# Antibody Fv design against an HTH marR-type domain-containing protein

The target is the HTH marR-type domain-containing protein from Acidihalobacter aeolianus.

Target sequence (residues unprefixed): MRLTPRQIRALSMLGKNPVSRATLDEHAGCSNSPALIAGLRRMGLALPCTMVPCRDRDGRKTHYGLYRATGDDRRKIAELLGDSE

Starting Fv (heavy chain H: and light chain L:, each numbered sequentially): VH: QVQLVQSGAEMKKPGSSVKVSCKASGGTSNNFVIDWVRQAPGQGLEWMGGIGVRYGTTKYAEKFQGRLTITADRATNTAYMELSSLRFEDTAIYYCARPDYGLPVGDIFVYWGQGTLVTVSS VL: DIVMTQSPLSLPVTPGEPASISCRSNQSLLYKNAVNLLNWYLQRPGQSPQVLIYFAEYRLPGVPDRFSGSGSGTDFTLKISRVEAEDVGVYYCMQDLEEPFTFGPGTKVDIK

Computed backbone of the complex, before any changes:
Amino acid sequence: MRLTPRQIRALSMLGKNPVSRATLDEHAGCSNSPALIAGLRRMGLALPCTMVPCRDRDGRKTHYGLYRATGDDRRKIAELLGDSE
Amino acid sequence: QVQLVQSGAEMKKPGSSVKVSCKASGGTSNNFVIDWVRQAPGQGLEWMGGIGVRYGTTKYAEKFQGRLTITADRATNTAYMELSSLRFEDTAIYYCARPDYGLPVGDIFVYWGQGTLVTVSS
Amino acid sequence: DIVMTQSPLSLPVTPGEPASISCRSNQSLLYKNAVNLLNWYLQRPGQSPQVLIYFAEYRLPGVPDRFSGSGSGTDFTLKISRVEAEDVGVYYCMQDLEEPFTFGPGTKVDIK
Repeated sequence: MRLTPRQIRALSMLGKNPVSRATLDEHAGCSNSPALIAGLRRMGLALPCTMVPCRDRDGRKTHYGLYRATGDDRRKIAELLGDSE
Repeated sequence: QVQLVQSGAEMKKPGSSVKVSCKASGGTSNNFVIDWVRQAPGQGLEWMGGIGVRYGTTKYAEKFQGRLTITADRATNTAYMELSSLRFEDTAIYYCARPDYGLPVGDIFVYWGQGTLVTVSS
Repeated sequence: DIVMTQSPLSLPVTPGEPASISCRSNQSLLYKNAVNLLNWYLQRPGQSPQVLIYFAEYRLPGVPDRFSGSGSGTDFTLKISRVEAEDVGVYYCMQDLEEPFTFGPGTKVDIK
């Protein structure tokens, strides 16, 4: 099997919708999202990250990291998840 | 389950002021933003401004600068808007709304109050 | 301010048929060549608005999959693949790229 359980969970989410850095950290369980994403990118995924503007809980302007799958990424994710079963 | 409950309908004369309250409950935190959005009869939605309830950080749409004051009482998780120098065109339903912080959805309005009708007539 | 327009403003529909609503902005809503900061709300008769779609194309949890969003930059579309009676109401697009946040004028969807 090429994929770890963390990689399978991450790819399953990214195949459906954009995923925040915080959400990836929660599912990885150890704030290891940079390493997780780097591993997925080594498999040929782009997974661009955009710092999206928002307001924090205090009403102050901030940005949060958002990963998304490109069209090519979604095709590769479907192949990877199909092969890992 | 977050709930926003607003104060009741108001009948006002031109030139007066109105203050509308929005009490938040059912969340796990007293640290959130409340925005105000109004809707004139038969018209669309108009963002007015907002406040961070904990520290009172405010933003106002420039159109309302000078007439609109947004405040909050963090002890009761209640936000207030006060609109002064009322005109006939200020007749509207005034909504409070806030984002959901558990979803990666940005500055969108997930939770809404029931609305407060403010009628300005002589 | 970013100006939002919608067409049509009134859309009579027959249950079971598709519906399509257009939204246009006077500035690109595509942030950093990545995501469009365009959202869709529904306001059913007598109710507060509810958000359906964010980033132009993604449904919030619980929103039926008959609703889909598309478009980029300045032109956006909301589609309902098979209109149901509970889909009656006014649909608003909204940009959250910059303050003041602005809404389109609304498209009233009603049963003909």

Nothing here has been assayed: all structures and effects on binding are model predictions.

## 1. H:F109Y

This change adds a hydroxyl to H:Phe109 in CDR-H3, which only grazes the target's Arg55. The variant is predicted to bind about as strongly as the starting Fv, which remains the working design. The tyrosine is just as marginal a contact, and H:Asp107 stops packing against Arg55. The hydroxyl apparently finds no useful partner.

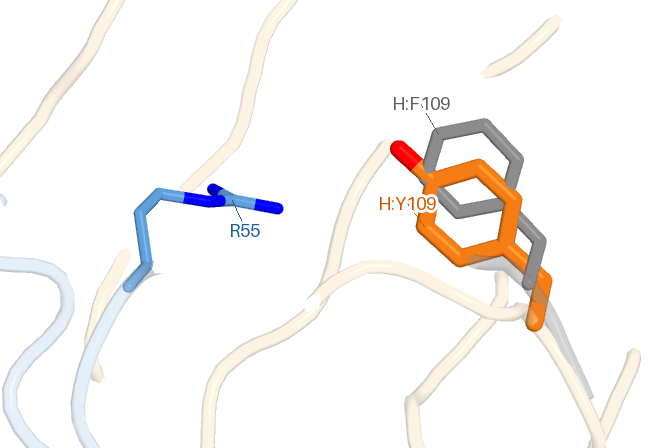
H:F109Y near Arg55, with the old side chain in gray, the new one in orange and target residues in blue. In every panel, a dashed line is a polar contact in that particular model; the text counts only contacts that most of the models share.

## 2. H:T57A and H:G106S

H:Thr57 in CDR-H2 hydrogen-bonds to the backbone of Asp58, while H:Gly106 in CDR-H3 brushes Cys54 and Tyr64. The pair's predicted effect on binding is null, and neither change is kept. Alanine cannot make the bond to Asp58, but the serine forms one to the backbone of Arg55. The loss and gain may cancel, or both may be minor.

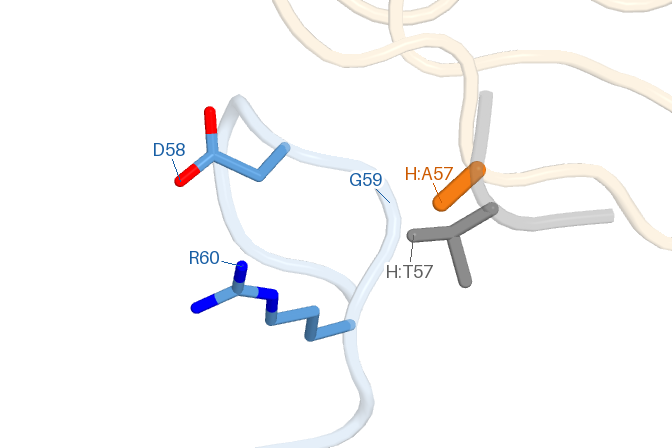
H:T57A with Asp58, Gly59 and Arg60.

## 3. H:N30S

H:Asn30 in CDR-H1 has no lasting contact with the target. The model marks H:N30S as a probably neutral change, so the working design stands. Serine also stays clear of the target. Neighboring H:Asn31 loses its hydrogen bond to Asp58, which suggests that this bond contributes little.

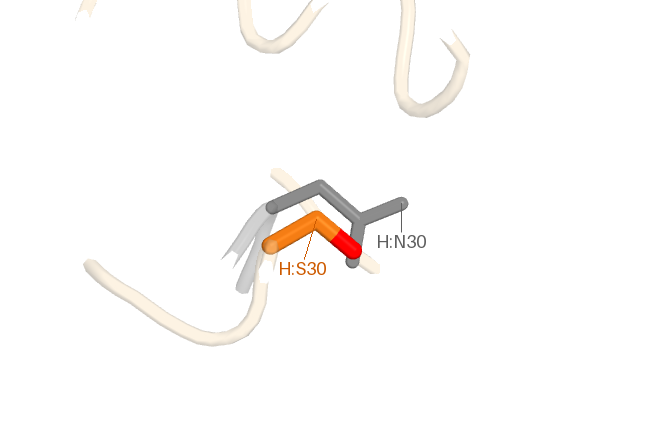
H:N30S, with no target residue near enough to draw.

## 4. H:P104A

H:Pro104 in CDR-H3 lies in light contact with Pro18, Ser20, Tyr64 and Leu66. The alanine variant seems, in the model, to bind as well as the working design and is not adopted. Alanine only skims Tyr64, but H:Val105 now packs against Tyr64 and Leu66, and L:Tyr54 hydrogen-bonds to Asn17. Neighbors appear able to compensate for a smaller residue here.

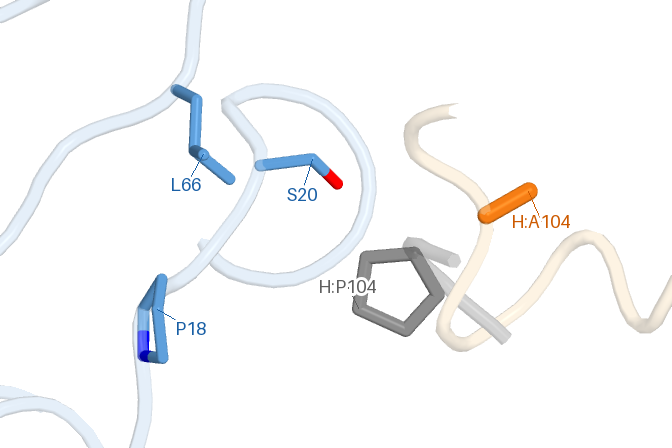
H:P104A with Pro18, Ser20 and Leu66.

## 5. H:Y101K and H:D107E

Both changes fall in CDR-H3. H:Tyr101 rests against Arg57, and H:Asp107 packs on Cys54 and Arg55, forming a salt bridge with the arginine and a hydrogen bond to its backbone. The computed effect on binding is unfavorable, and both are dropped. The model cannot place this complex reliably, so the new contacts are unknown. Lysine might be repelled by Arg57, or glutamate might be too long for the aspartate's site.

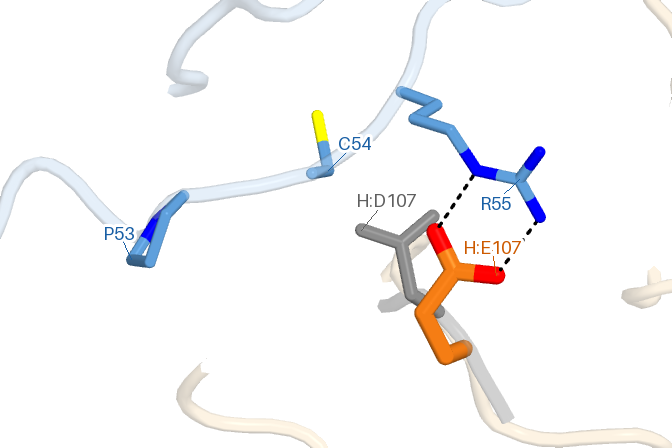
H:D107E with Pro53, Cys54 and Arg55.

## 6. H:Y55K

H:Tyr55 in CDR-H2 lies against Asp58, in a loop of the target. By prediction, H:Y55K is probably a better binder, and it becomes the working design. Lysine preserves the packing and adds a salt bridge to Asp58. That charge pairing appears to outweigh both the nearby positive charge of Arg60 and the loss of the hydrogen bonds from H:Asn31 and H:Thr57 to Asp58.

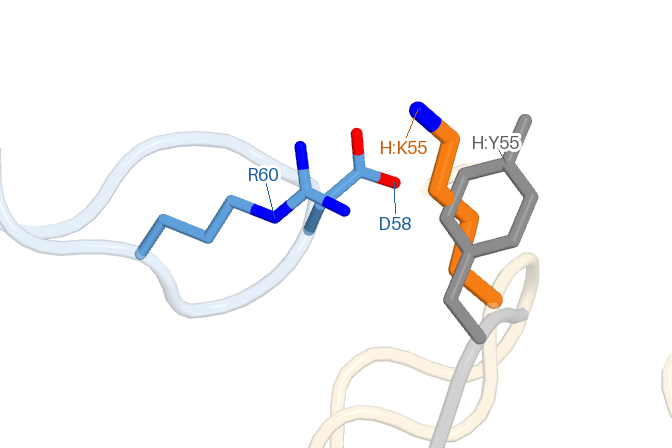
H:Y55K with Asp58 and Arg60.

## 7. H:I108P and L:L37F

H:Ile108 in CDR-H3 makes no steady contact with the target, whereas L:Leu37 in CDR-L1 packs on Pro53. The double variant is predicted to bind more strongly than the working design, and both changes are carried forward. Phenylalanine also packs on Pro53, and the new proline stays off the target. An aromatic face suits a proline ring, and H:Pro108 could stiffen its loop, but their contributions cannot be separated.

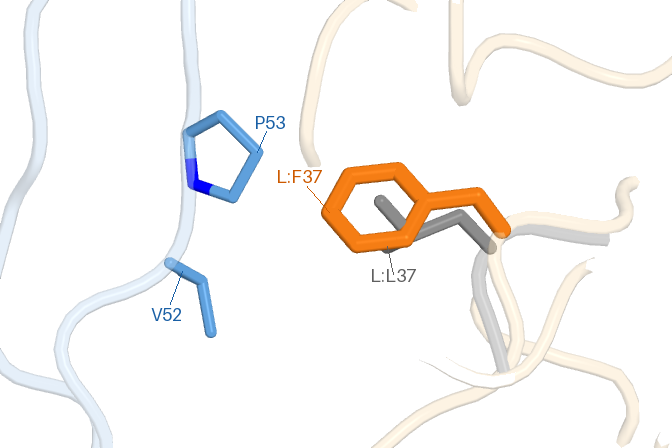
L:L37F with Val52 and Pro53.

## 8. H:F32L

H:Phe32 in CDR-H1 sits at the edge of contact with Arg57. The modelled effect of leucine on binding is null, so phenylalanine stays. Leucine does pack against Arg57, but H:Asn31 loses both its packing and its backbone hydrogen bond to that residue. One contact seems simply to replace another.

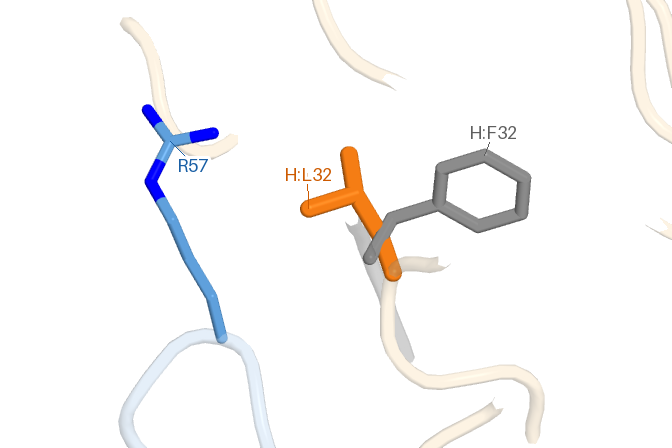
H:F32L with Arg57.

## 9. L:F55M

L:Phe55 in CDR-L2 packs against Leu66 on a target strand. The prediction for L:F55M is a probably worse binder, and it is set aside. Methionine hardly reaches Leu66, although H:Val105 gains packing there. A flexible chain likely covers this hydrophobic spot less well than a broad, rigid ring.

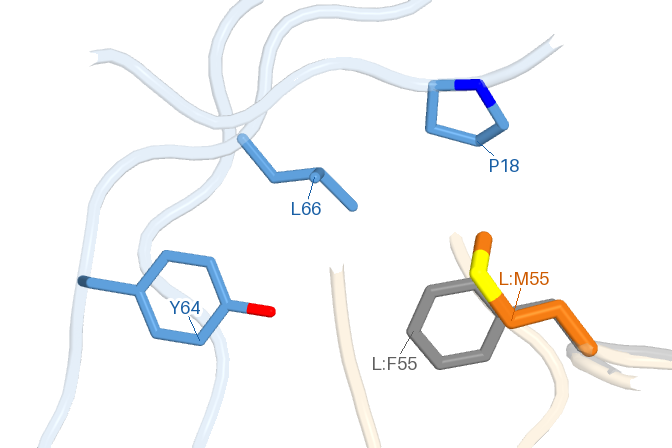
L:F55M with Pro18, Tyr64 and Leu66.

## 10. H:G106K

In the working design, H:Gly106 in CDR-H3 only brushes Tyr64. The lysine variant is predicted to bind more strongly and becomes the new working design. Lysine packs against Cys54 and Tyr64, while H:Asp107 regains packing on Cys54 and L:Tyr58 gains a hydrogen bond to Arg74. No salt bridge to the lysine appears, so the benefit probably comes from its long aliphatic stem filling space that glycine leaves empty.

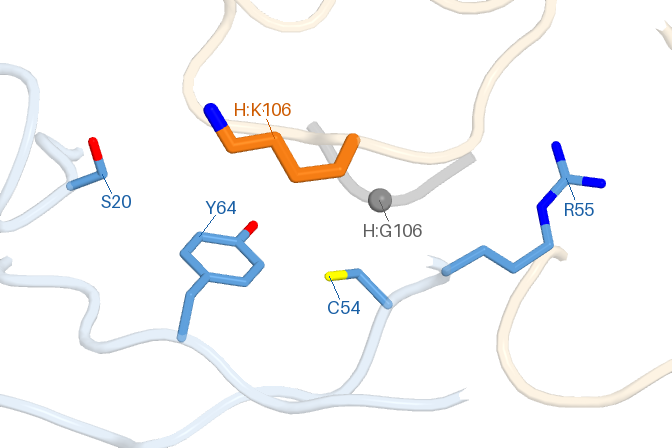
H:G106K with Ser20, Cys54, Arg55 and Tyr64.

## 11. H:F32W and H:Y101A

These changes flank Arg57, which H:Phe32 grazes and H:Tyr101 packs against. Their predicted effect on binding is unfavorable, and neither is kept. Tryptophan packs on Arg57, but alanine has no steady contact and H:Asn31 loses its hold on the arginine. H:Arg54 ends up close to Arg57, like charge beside like, and H:Asp107 comes off Cys54. Losing the tyrosine ring is a plausible cause, though the tryptophan may share the blame.

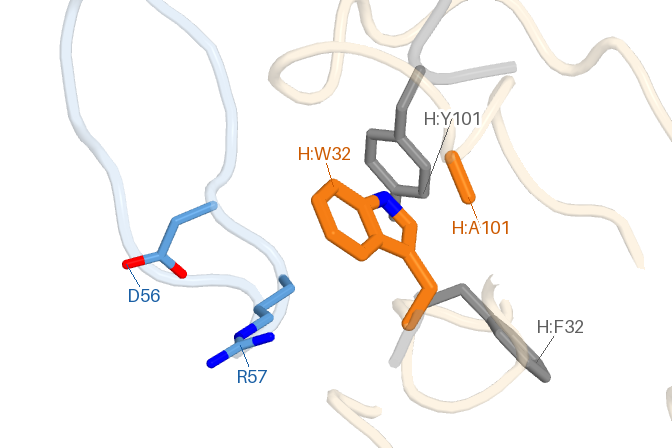
H:F32W and H:Y101A with Asp56 and Arg57.

## 12. H:Y101D and H:G102Y

In CDR-H3, H:Tyr101 packs on Arg57 and H:Gly102 lightly touches Thr23. The model marks this candidate as a probably worse binder, leaving the working design unchanged.

The aspartate forms a salt bridge with Arg57, while the new tyrosine finds no stable partner. H:Val33 gains packing on Arg57 and the H:Lys106 backbone bonds to Tyr64. However, H:Asn31 loses its backbone bond to Arg57, and H:Pro104 loses its packing on Pro18 and backbone bond to Tyr64. Either change could be reshaping the loop at a cost the salt bridge does not repay.

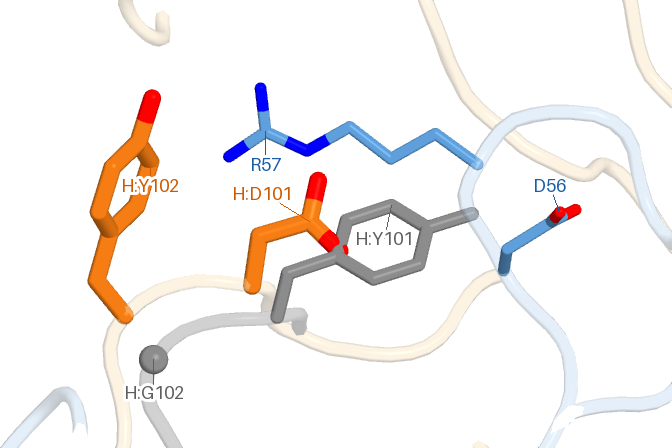
H:Y101D and H:G102Y with Asp56 and Arg57.

## 13. H:F32H and L:Y58M

H:Phe32 barely reaches Arg57, while L:Tyr58 in CDR-L2 packs on Asn17 and Pro18 and hydrogen-bonds to Arg74. This variant is predicted to bind far less strongly than the working design and is discarded.

Histidine remains a marginal contact, and methionine keeps only the packing on Asn17. H:Pro104 also lets go of Pro18 and Tyr64, and H:Asp107 of Cys54. The missing tyrosine ring and hydroxyl offer the likelier explanation, although neither change is tested alone.

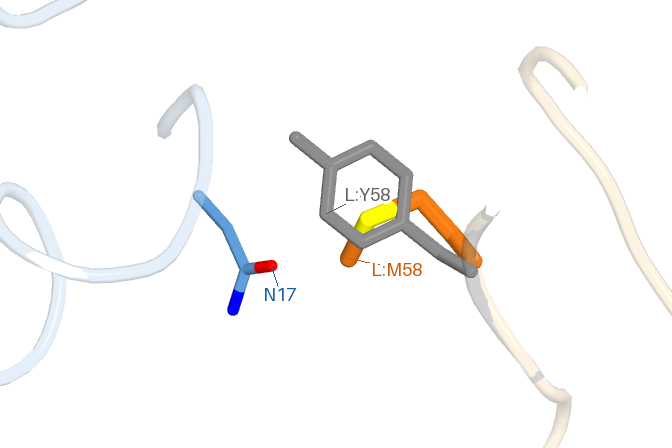
L:Y58M with Asn17, showing the old binder laid onto the new pose.

## 14. L:N33Y

L:Asn33 in CDR-L1 makes only glancing contact with Arg68. The computed effect of tyrosine on binding is unfavorable, so asparagine is retained. The larger side chain engages Arg68 no better, and L:Tyr58 loses its hydrogen bond to Arg74. That loss may contribute, but the local contacts do not explain the result.

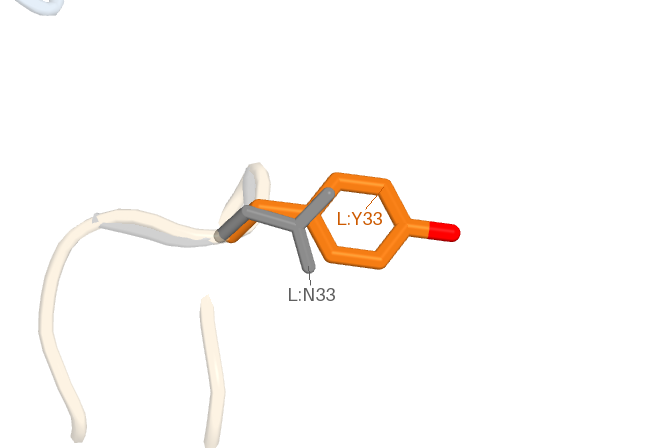
L:N33Y, with no target residue close enough to be shown.

## 15. H:D107L

This change replaces the CDR-H3 aspartate that packs on Cys54 and Arg55 and holds the latter through a salt bridge and a hydrogen bond to its backbone. H:D107L is predicted to be a probably neutral change and is not carried forward.

Leucine makes no steady contact. H:Pro104 trades Pro18 and Tyr64 for packing on Val19 and a backbone-to-backbone hydrogen bond with Ser20, and H:Val33 picks up Arg57. These contacts may compensate, so even a well-connected residue can be replaceable.

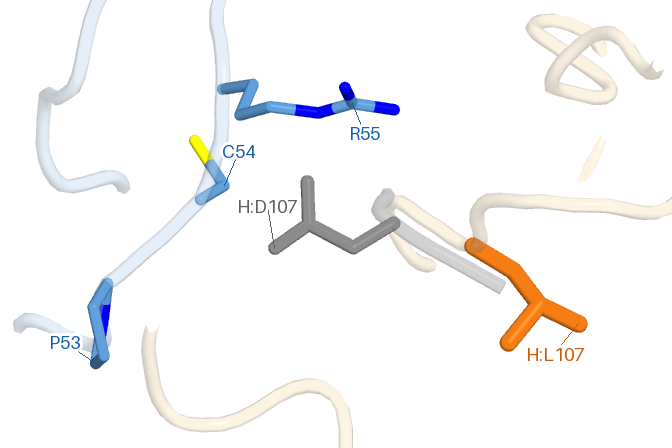
H:D107L with Pro53, Cys54 and Arg55.

## 16. H:P104I

In the working design, H:Pro104 packs on Pro18 and its backbone hydrogen-bonds to Tyr64. The isoleucine variant is predicted to bind less strongly and is dropped. Isoleucine packs on Asn17 and Val19 instead, and H:Asp107 loses its packing on Cys54 and Arg55 along with its bond to the Arg55 backbone. Since alanine is tolerated in the starting Fv, the trouble may be branched bulk displacing the loop more than the absence of proline.

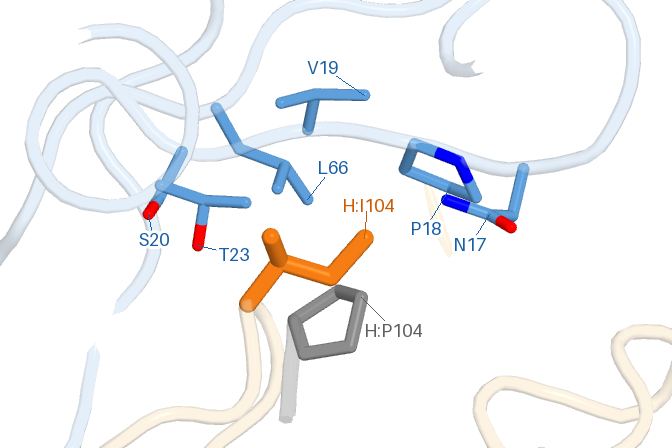
H:P104I with Asn17, Pro18, Val19, Ser20, Thr23 and Leu66.

## 17. L:F37D

L:Phe37 in CDR-L1 packs against Pro53. The predicted effect of aspartate on binding is strongly unfavorable, and phenylalanine stays. Aspartate makes no lasting contact, H:Pro104 loses its bond to Tyr64, and H:Asp107 loses its contacts with Cys54 and the Arg55 backbone. A short, charged side chain probably leaves the nonpolar proline uncovered and unsettles the adjacent CDR-H3.

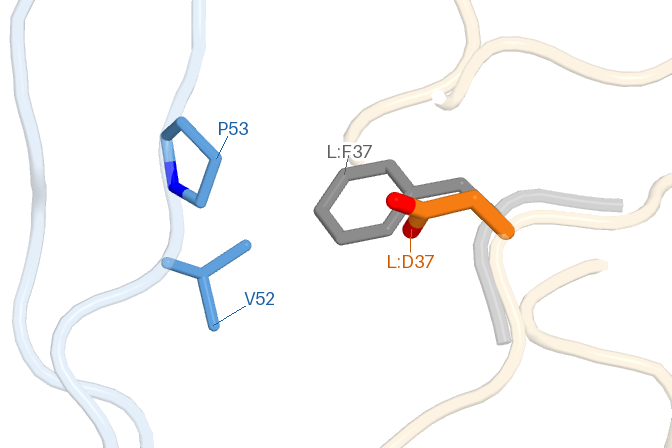
L:F37D with Val52 and Pro53.

## 18. L:F37E

Here glutamate replaces the same ring on Pro53. The model marks L:F37E as a probably worse binder, and it is not kept. Glutamate only skims Val52 and Pro53. Its extra methylene may explain why the penalty is smaller than for aspartate, but neither acid offers the hydrophobic surface of leucine or phenylalanine.

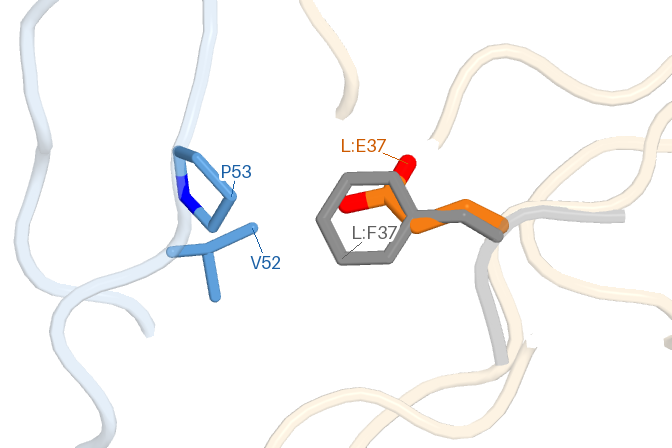
L:F37E with Val52 and Pro53.

## Final design

The best design is candidate 10, which carries H:Y55K, H:G106K, H:I108P and L:L37F. It is predicted to bind far better than the starting Fv, and its interface is modelled with confidence.

Final Fv: VH: QVQLVQSGAEMKKPGSSVKVSCKASGGTSNNFVIDWVRQAPGQGLEWMGGIGVRKGTTKYAEKFQGRLTITADRATNTAYMELSSLRFEDTAIYYCARPDYGLPVKDPFVYWGQGTLVTVSS VL: DIVMTQSPLSLPVTPGEPASISCRSNQSLLYKNAVNFLNWYLQRPGQSPQVLIYFAEYRLPGVPDRFSGSGSGTDFTLKISRVEAEDVGVYYCMQDLEEPFTFGPGTKVDIK

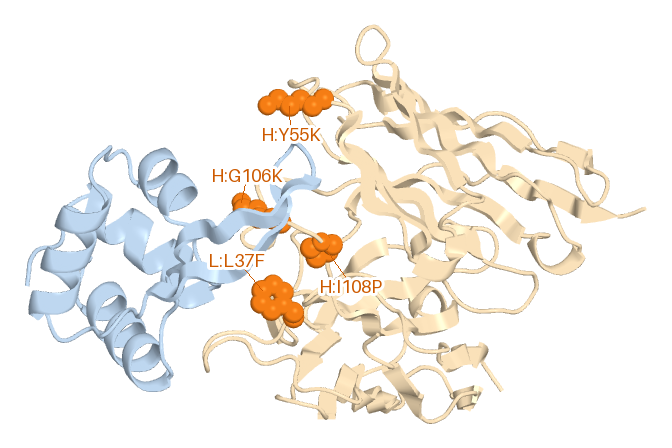
The whole final complex, with the target in pale blue, the binder in pale orange and side chains that differ from the start as orange spheres.

## What the predictions favor

On the light chain, the predictions favor aromatic cover: L:Phe37 on Pro53, L:Phe55 on Leu66, and L:Tyr58 on Asn17 and Pro18 with a hydrogen bond to Arg74. L:Tyr31 and L:Ala34 add packing around Thr50, though neither is varied.

On the heavy chain, they favor a positive charge at H:55 to pair with Asp58 and a long side chain at H:106 to lie against Cys54 and Tyr64. H:Tyr101 is worth keeping against Arg57, since every candidate replacing it fares worse, albeit always with a second change. H:Pro108 belongs to a favorable pair, but its own value is unknown. Arg55 forms salt bridges with H:Asp35 and H:Asp107, of which the latter appears replaceable.

The predictions argue against acids at L:37, methionine at L:55 and possibly L:58, isoleucine at H:104 and tyrosine at L:33. A new contact is most promising when it leaves the neighboring ones in place, especially along CDR-H3.